# Minibinder variants against bacterial ribosomal RNA small subunit methyltransferase I

Target sequence: MSLSGTGKLYLVATPIGNLKDITLRALEILKSADVIASEDTRRTGELLKHYGIGKRPLLSFHDHSGPGRVREIVSLLKEGRSVALVTDGGTPLVSDPGFPLVREAVREGIRVEALPGATAVIPALVASALPAERFSFIGFLPAKSNRRKKELRELEGREETLVFFESPHRLAAALREMNEIFGGREAAVCRELTKKFEEIERGNLSRLAEEWETRKPKGEFVIVIAGKGRKKVFRTPSPTPSPPKGERGGRGGKHP

Starting binder sequence: MSSTRRYPYADGVGVFVDGRLVEAYRVLSDDAEERARDRARALEAALRLAELLVRAGFRRVTIVFLEYVGPVTEAEFEEELRRAG

This is the structural model for those sequences.
Amino acid sequence: MSLSGTGKLYLVATPIGNLKDITLRALEILKSADVIASEDTRRTGELLKHYGIGKRPLLSFHDHSGPGRVREIVSLLKEGRSVALVTDGGTPLVSDPGFPLVREAVREGIRVEALPGATAVIPALVASALPAERFSFIGFLPAKSNRRKKELRELEGREETLVFFESPHRLAAALREMNEIFGGREAAVCRELTKKFEEIERGNLSRLAEEWETRKPKGEFVIVIAGKGRKKVFRTPSPTPSPPKGERGGRGGKHP
Amino acid sequence: MSSTRRYPYADGVGVFVDGRLVEAYRVLSDDAEERARDRARALEAALRLAELLVRAGFRRVTIVFLEYVGPVTEAEFEEELRRAG
Repeated sequence: MSLSGTGKLYLVATPIGNLKDITLRALEILKSADVIASEDTRRTGELLKHYGIGKRPLLSFHDHSGPGRVREIVSLLKEGRSVALVTDGGTPLVSDPGFPLVREAVREGIRVEALPGATAVIPALVASALPAERFSFIGFLPAKSNRRKKELRELEGREETLVFFESPHRLAAALREMNEIFGGREAAVCRELTKKFEEIERGNLSRLAEEWETRKPKGEFVIVIAGKGRKKVFRTPSPTPSPPKGERGGRGGKHP
Repeated sequence: MSSTRRYPYADGVGVFVDGRLVEAYRVLSDDAEERARDRARALEAALRLAELLVRAGFRRVTIVFLEYVGPVTEAEFEEELRRAG
């Protein structure tokens, strides 16, 4: 697959509030990509001018571009051309016209790179202090309670850390159902109001569920839940022959 | 090819969709400080890709860390990483 000569799809988040927050890597990609795709090509053109980047091939790409535009961009990638998709940075949005393109690119085996600033998950997970050697991203659960509970029951036996995204509207209901099905596992509720996480709260899932029944949620949320059977942070390393180097577990993996 | 070189140990981060490995970030440096930095960069890249995939509608996106001790080629390590998903 990597030898097929396919191009690469880059997701470039534009800075919110301070244009100097753009990374050197993002600037390099914006200068070198064969095509830049964005919803608002005029705004993107102004951004490029601000950074002193010359005229670049711009392609309009928005929610109503239709499947023909997705196929066009995927065709360019399969021919070996690189495409930079310019997205709004900071807090993840409910919908983004670029996600159909990303979905198709991944389905076609095209390499995809999200540059720094395109996501909000990393600060929450890094700061959660839960074991993170293996984790599954579930994302948003179904809106309907019966379907949501069914999915949670399917996840109950998972031994890895589980990561969920949730809206303020469903946070309390989701936490209550997670507590009912998973029990009193170690968890973290991470709130992001703007461009960075504002609050991370760790504790037993039952306490967190109770607390958020009465608090007024605002922003977007990431919920991190320890896997089944995890009473301690890490398992004791198995007794194996002495390694030459690199005997390191994940997060501090000396003891579960 | 580089796949025939054997490494005393290898670290990696794999991103999986529905049990299939979509992307792997391998850490092969012999230097402990360089490995730590490369592991942090690999985790960050994997987390960014995983969030992107979830928001694009993929289900069952999993990130797996694998630390392997013992002589291994890149191809053998990728197979071990694939099994770990």

All structures and binding outcomes here are computed predictions rather than measurements.

## The strands and the loop after helix 1

The first candidate puts glutamate in place of Val69, on binder strand 3, and scores below the starting design in predicted binding. Valine rests against target Pro243, whereas the glutamate variant cannot be placed on the target with confidence. A charged side chain is probably a poor partner for the nonpolar proline ring. The starting design remains the running best.

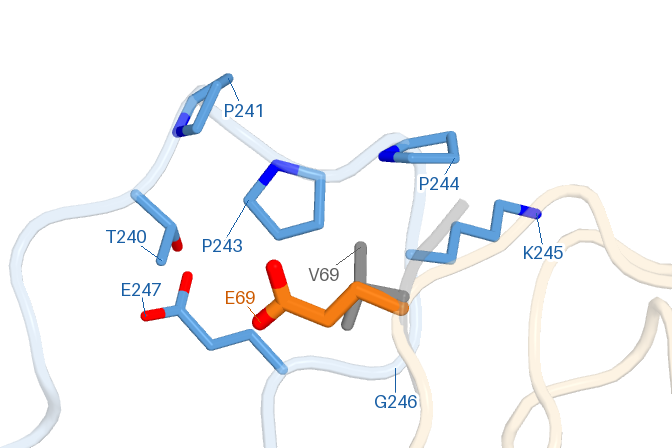
Glutamate (orange) in place of binder Val69 (gray), laid onto the earlier pose, with target residues including Pro243 and Pro244 in blue. Dashes in these pictures mark polar contacts in a single prediction; the text goes by what most predictions agree on, which may be fewer bonds.

With proline in place of Arg59, in the binder loop after helix 1, predicted binding is greatly reduced. The arginine forms a salt bridge with target Glu151, and the proline variant has no reliable bound arrangement. Proline both removes the charge and restricts the backbone just ahead of strand 3, so either effect could be responsible.

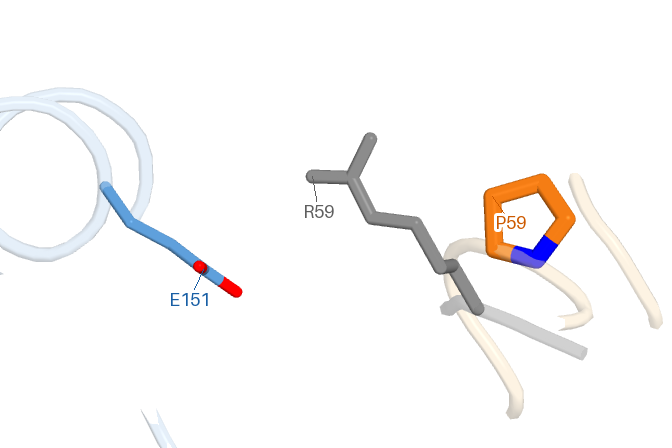
Proline in place of binder Arg59, with target Glu151.

Tyrosine in place of Glu23, on binder strand 2, comes out behind the running best in the prediction. Glutamate pairs with the positive charge of target Arg111; with tyrosine, the binder's placement becomes uncertain. A neutral aromatic ring cannot reproduce the salt bridge, which likely accounts for the drop. Glu23 stays.

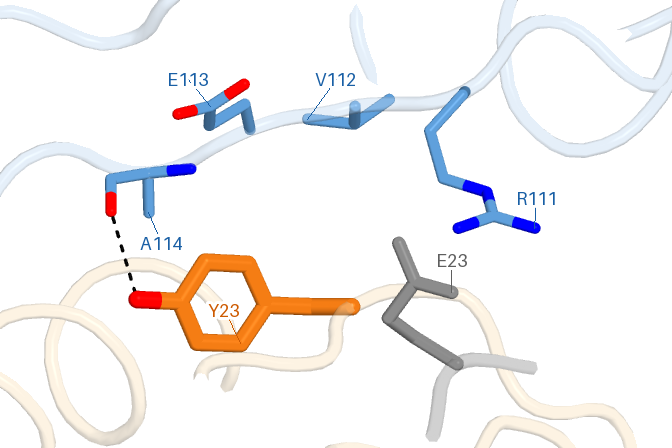
Tyrosine in place of binder Glu23, with target Arg111, Val112, Glu113 and Ala114.

## Helix 1

Glutamate in place of Arg39, on binder helix 1, lowers predicted affinity. The arginine only grazes target Gly250, and the glutamate finds no lasting partner. The binder shifts: its Val22 meets target Val106, but its Arg26 approaches the like charge of target Arg111, and its Arg48 loses a hydrogen bond to the backbone of target Ala114. The cost of reversing this charge may therefore be indirect.

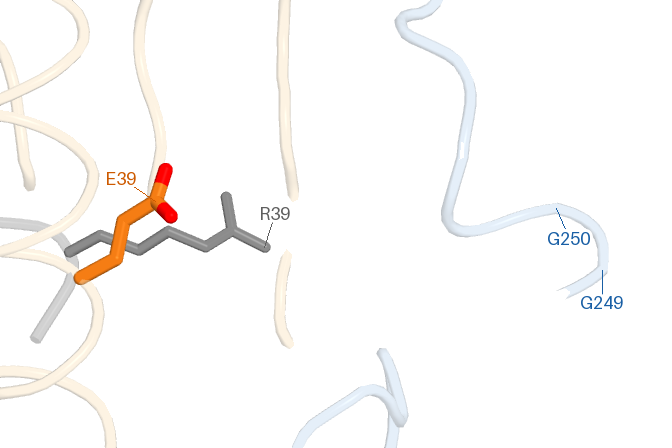
Glutamate in place of binder Arg39, with target Gly249 and Gly250.

Alanine in place of Arg55, near the end of the same helix, improves predicted binding. The arginine lies against target Phe99 and Phe165 and makes a salt bridge with target Glu220, while alanine keeps only the Phe99 contact. The binder settles differently, bringing its Leu43, Ala45 and Leu47 against target Ile122, Pro116 and Val121, respectively, though Leu47 leaves target Phe137. A small side chain may let the helix fit this nonpolar surface well enough to outweigh the lost salt bridge. This candidate becomes the running best.

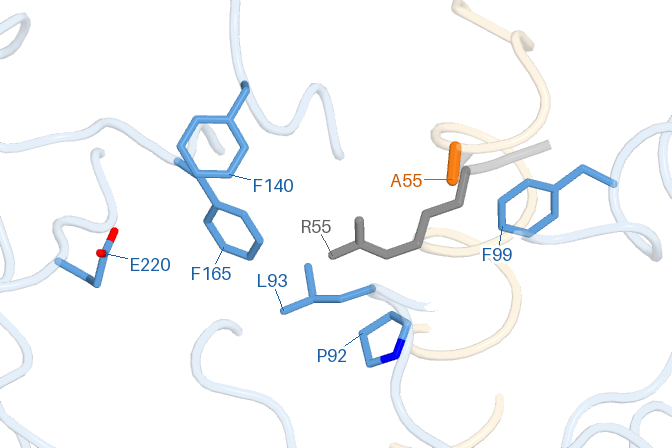
Alanine in place of binder Arg55, with target residues including Phe99, Phe165 and Glu220.

The candidate with leucine in place of Ala45, midway along binder helix 1, falls far behind the new running best in the prediction. Alanine sits against target Pro116, but leucine merely brushes target Val106 in a rearranged complex. Binder Glu23 loses a salt bridge to target Lys8, and binder Leu43 parts from target Ile122. New contacts, such as binder Val17 on target Phe99, do not compensate. There seems to be too little room beside Pro116 for leucine, and alanine is retained.

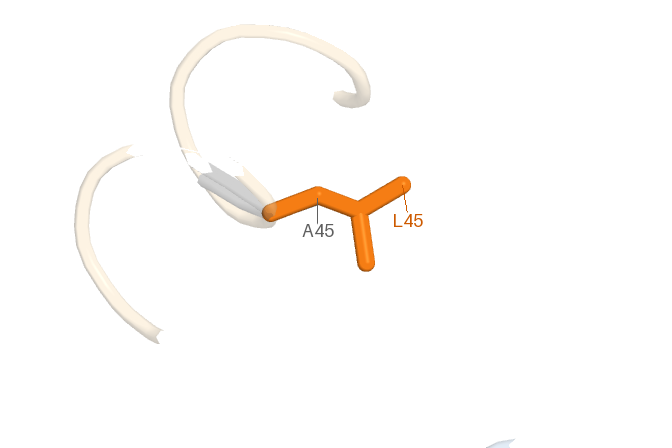
Leucine in place of binder Ala45, with the earlier binder laid onto the candidate's pose.

Predicted affinity is lower with proline in place of Leu43, also on binder helix 1. Leucine touches target Ile122 and Phe135, whereas proline reaches only Ile122. The pose moves as well, and binder Glu44 loses its own contact with Ile122. Proline lacks the backbone amide hydrogen that a helix relies on, so local distortion may add to the lost packing.

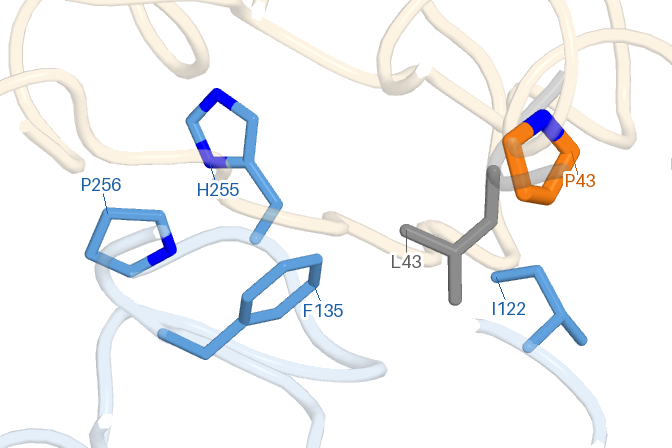
Proline in place of binder Leu43, with target residues including Ile122 and Phe135.

One helical turn along, valine in place of Leu47 comes out ahead in the prediction. Both side chains nestle among target Thr119, Val121, Ile122 and Phe135, so the contacts alone do not explain the gain. The shorter valine may simply fit this largely hydrophobic patch more comfortably. Val47 joins Ala55 in the running best.

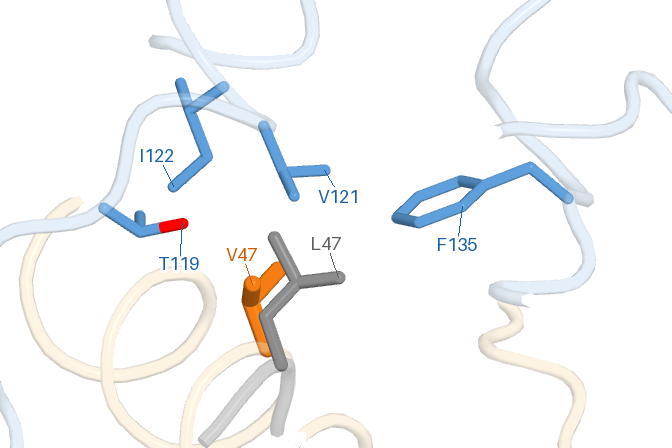
Valine in place of binder Leu47, with target Thr119, Val121, Ile122 and Phe135.

## The strand 3 edge and the adjoining helix face

Histidine in place of Arg60, in the binder loop before strand 3, leaves predicted binding essentially unchanged. The arginine sits near the like charge of target Arg158, while histidine makes a hydrogen bond to it, and binder Tyr9 gains a contact with target Pro244. The exchange looks chemically favorable, but the outcome does not reflect that, and Arg60 is kept.

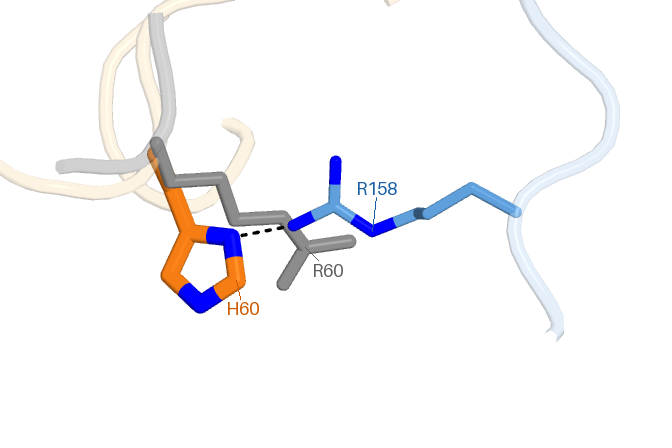
Histidine in place of binder Arg60, with target Arg158.

On binder strand 3, glutamine in place of Phe65 comes out about level with the running best in the prediction. Phenylalanine leans on target Glu133; glutamine trades that packing for a hydrogen bond to the backbone of target Ala132. Both keep the main-chain hydrogen bond with Glu133, which suggests that strand pairing matters more here than the side chain. The change is not carried forward.

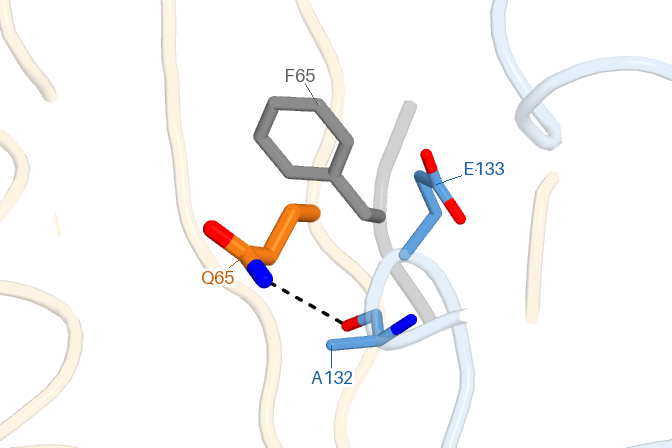
Glutamine in place of binder Phe65, with target Ala132 and Glu133.

With isoleucine in place of Leu52, on binder helix 1, predicted affinity is higher. Leucine contacts target Leu11, and isoleucine reaches target Leu93 as well. Elsewhere, binder Tyr68 meets target Pro244, while binder Leu43 loses target Phe135. Moving the branch point of the side chain plausibly fills this hydrophobic recess better without adding bulk. The running best now includes Ile52.

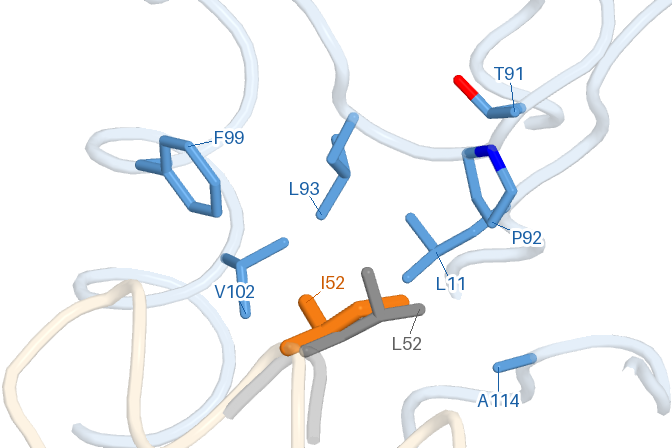
Isoleucine in place of binder Leu52, with target residues including Leu11, Leu93 and Phe99.

Glutamine in place of Tyr68, on binder strand 3, makes little difference to predicted binding. The tyrosine ring lies against target Pro244, whereas glutamine has no persistent contact, and binder Leu43 regains target Phe135. Either the ring contributes little or the restored packing offsets its loss. The running best keeps Tyr68.

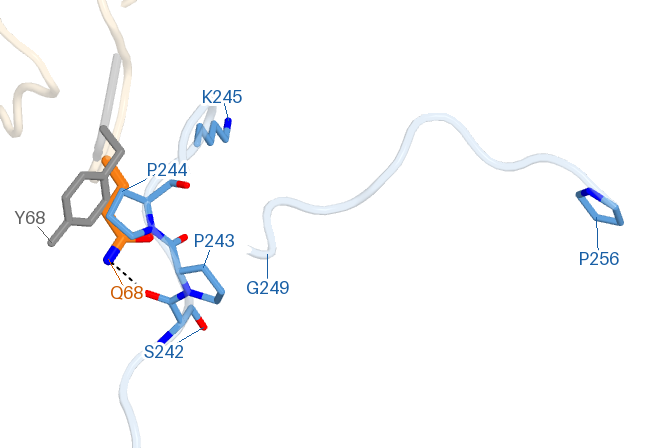
Glutamine in place of binder Tyr68, with target residues including Pro243, Pro244 and Lys245.

## The charged flanks and the paired strands

Alanine in place of Arg82, on binder helix 2, gives about the same predicted affinity as the running best. The arginine lies close to the positive charge of target Arg111, and alanine makes no stable contact with the target. Any relief from repulsion may be cancelled by binder Val17 and Tyr68 losing target Val106 and Pro244, respectively. Arg82 remains.

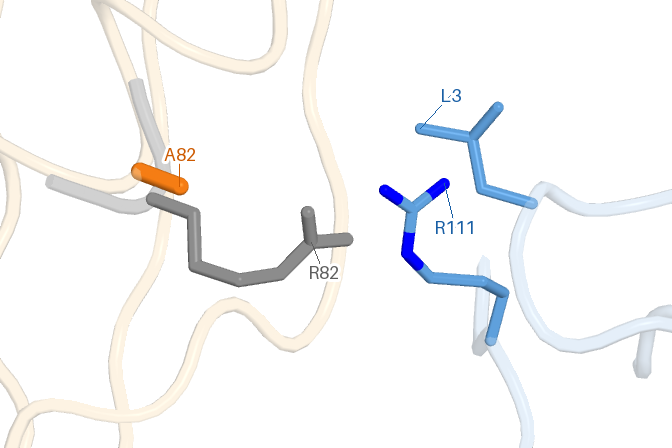
Alanine in place of binder Arg82, with target Leu3 and Arg111.

Leucine in place of Glu23, on binder strand 2, reduces predicted binding. In the running best, the glutamate forms salt bridges with target Lys8 and Arg111 and lies along target Val112 and Glu113, despite the latter's like charge. Leucine holds none of these contacts, and neighboring binder Val22 loses its packing against target Val106 and its backbone hydrogen bond to Arg111. Since tyrosine also scores below glutamate here, the negative charge appears to be what anchors this strand.

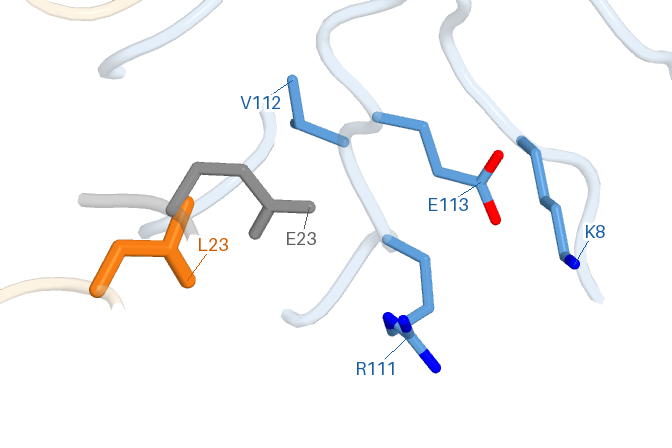
Leucine in place of binder Glu23, with target Lys8, Arg111, Val112 and Glu113.

With serine in place of Arg39, on binder helix 1, predicted binding is about unchanged, and the change is not kept. In this pose the arginine rests on target Pro241. Serine gives up that contact, while binder Leu43 and Ala45 gain target Phe135 and Leu115, respectively. Arginine thus seems dispensable, and the earlier drop with glutamate may reflect the added negative charge, although that candidate has a different parent design.

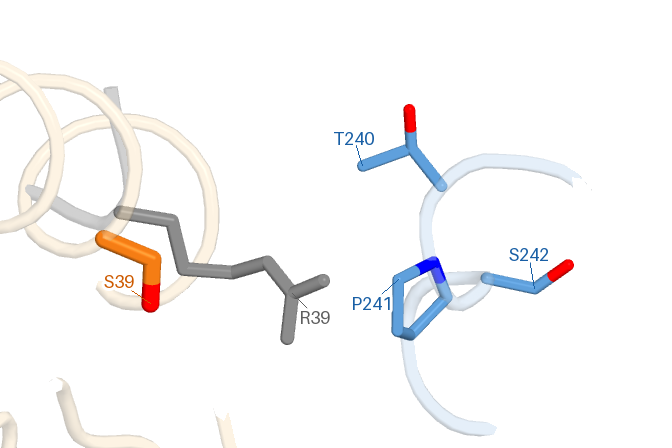
Serine in place of binder Arg39, with target Thr240, Pro241 and Ser242.

Tyrosine in place of Ile63, on binder strand 3, scores far below the running best in predicted binding. Isoleucine packs against target Phe135 while their backbones share a hydrogen bond, and the tyrosine variant yields no trustworthy complex. A large ring with a polar tip probably cannot fit this space without disturbing the strand pairing or the binder's own core.

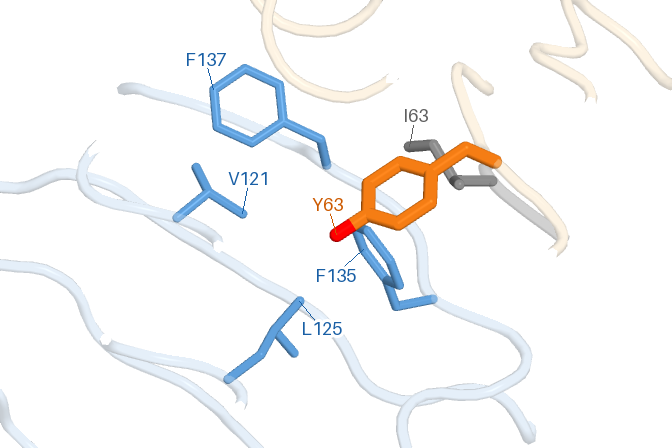
Tyrosine in place of binder Ile63, laid onto the earlier pose, with target Val121, Leu125, Phe135 and Phe137.

## The whole interface

The best design overall carries valine in place of Leu47, isoleucine in place of Leu52 and alanine in place of Arg55. It comes out far ahead of the starting design in the prediction, and its interface is modelled with confidence.

Final binder sequence: MSSTRRYPYADGVGVFVDGRLVEAYRVLSDDAEERARDRARALEAAVRLAEILVAAGFRRVTIVFLEYVGPVTEAEFEEELRRAG

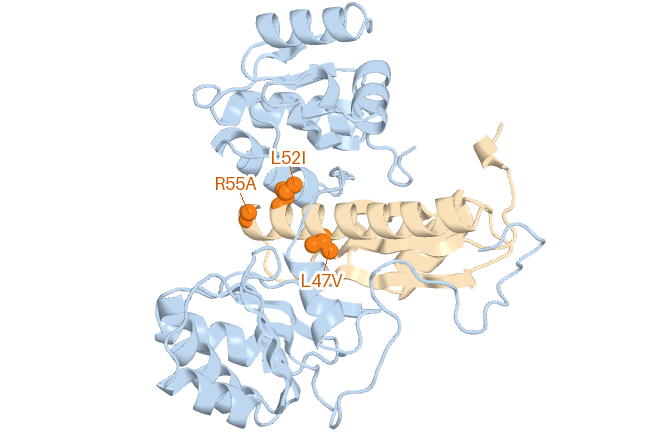
The final complex, with the target in pale blue, the binder in pale orange and the changed side chains Val47, Ile52 and Ala55 as orange spheres.

Against this target, the predictions favor compact nonpolar side chains on binder helix 1: Val47 against target Val121 and Ile122, Ile52 against target Leu11 and Leu93, Ala55 against target Phe99, and Ala45 against target Pro116. They also favor keeping the backbone pairing of binder Val61, Ile63 and Phe65 with target Phe137, Phe135 and Glu133, with an aliphatic side chain at position 63. On the flanks, they favor an acidic binder residue 23 facing target Lys8 and Arg111, and arginine at binder position 59 facing target Glu151.

Binder positions 60, 65, 68 and 82 tolerate the changes tried, as position 39 does serine, without a predicted gain. The predictions argue against extra bulk at binder positions 45 and 63, proline at 43 or 59, glutamate at 39 or 69, and loss of the negative charge at 23.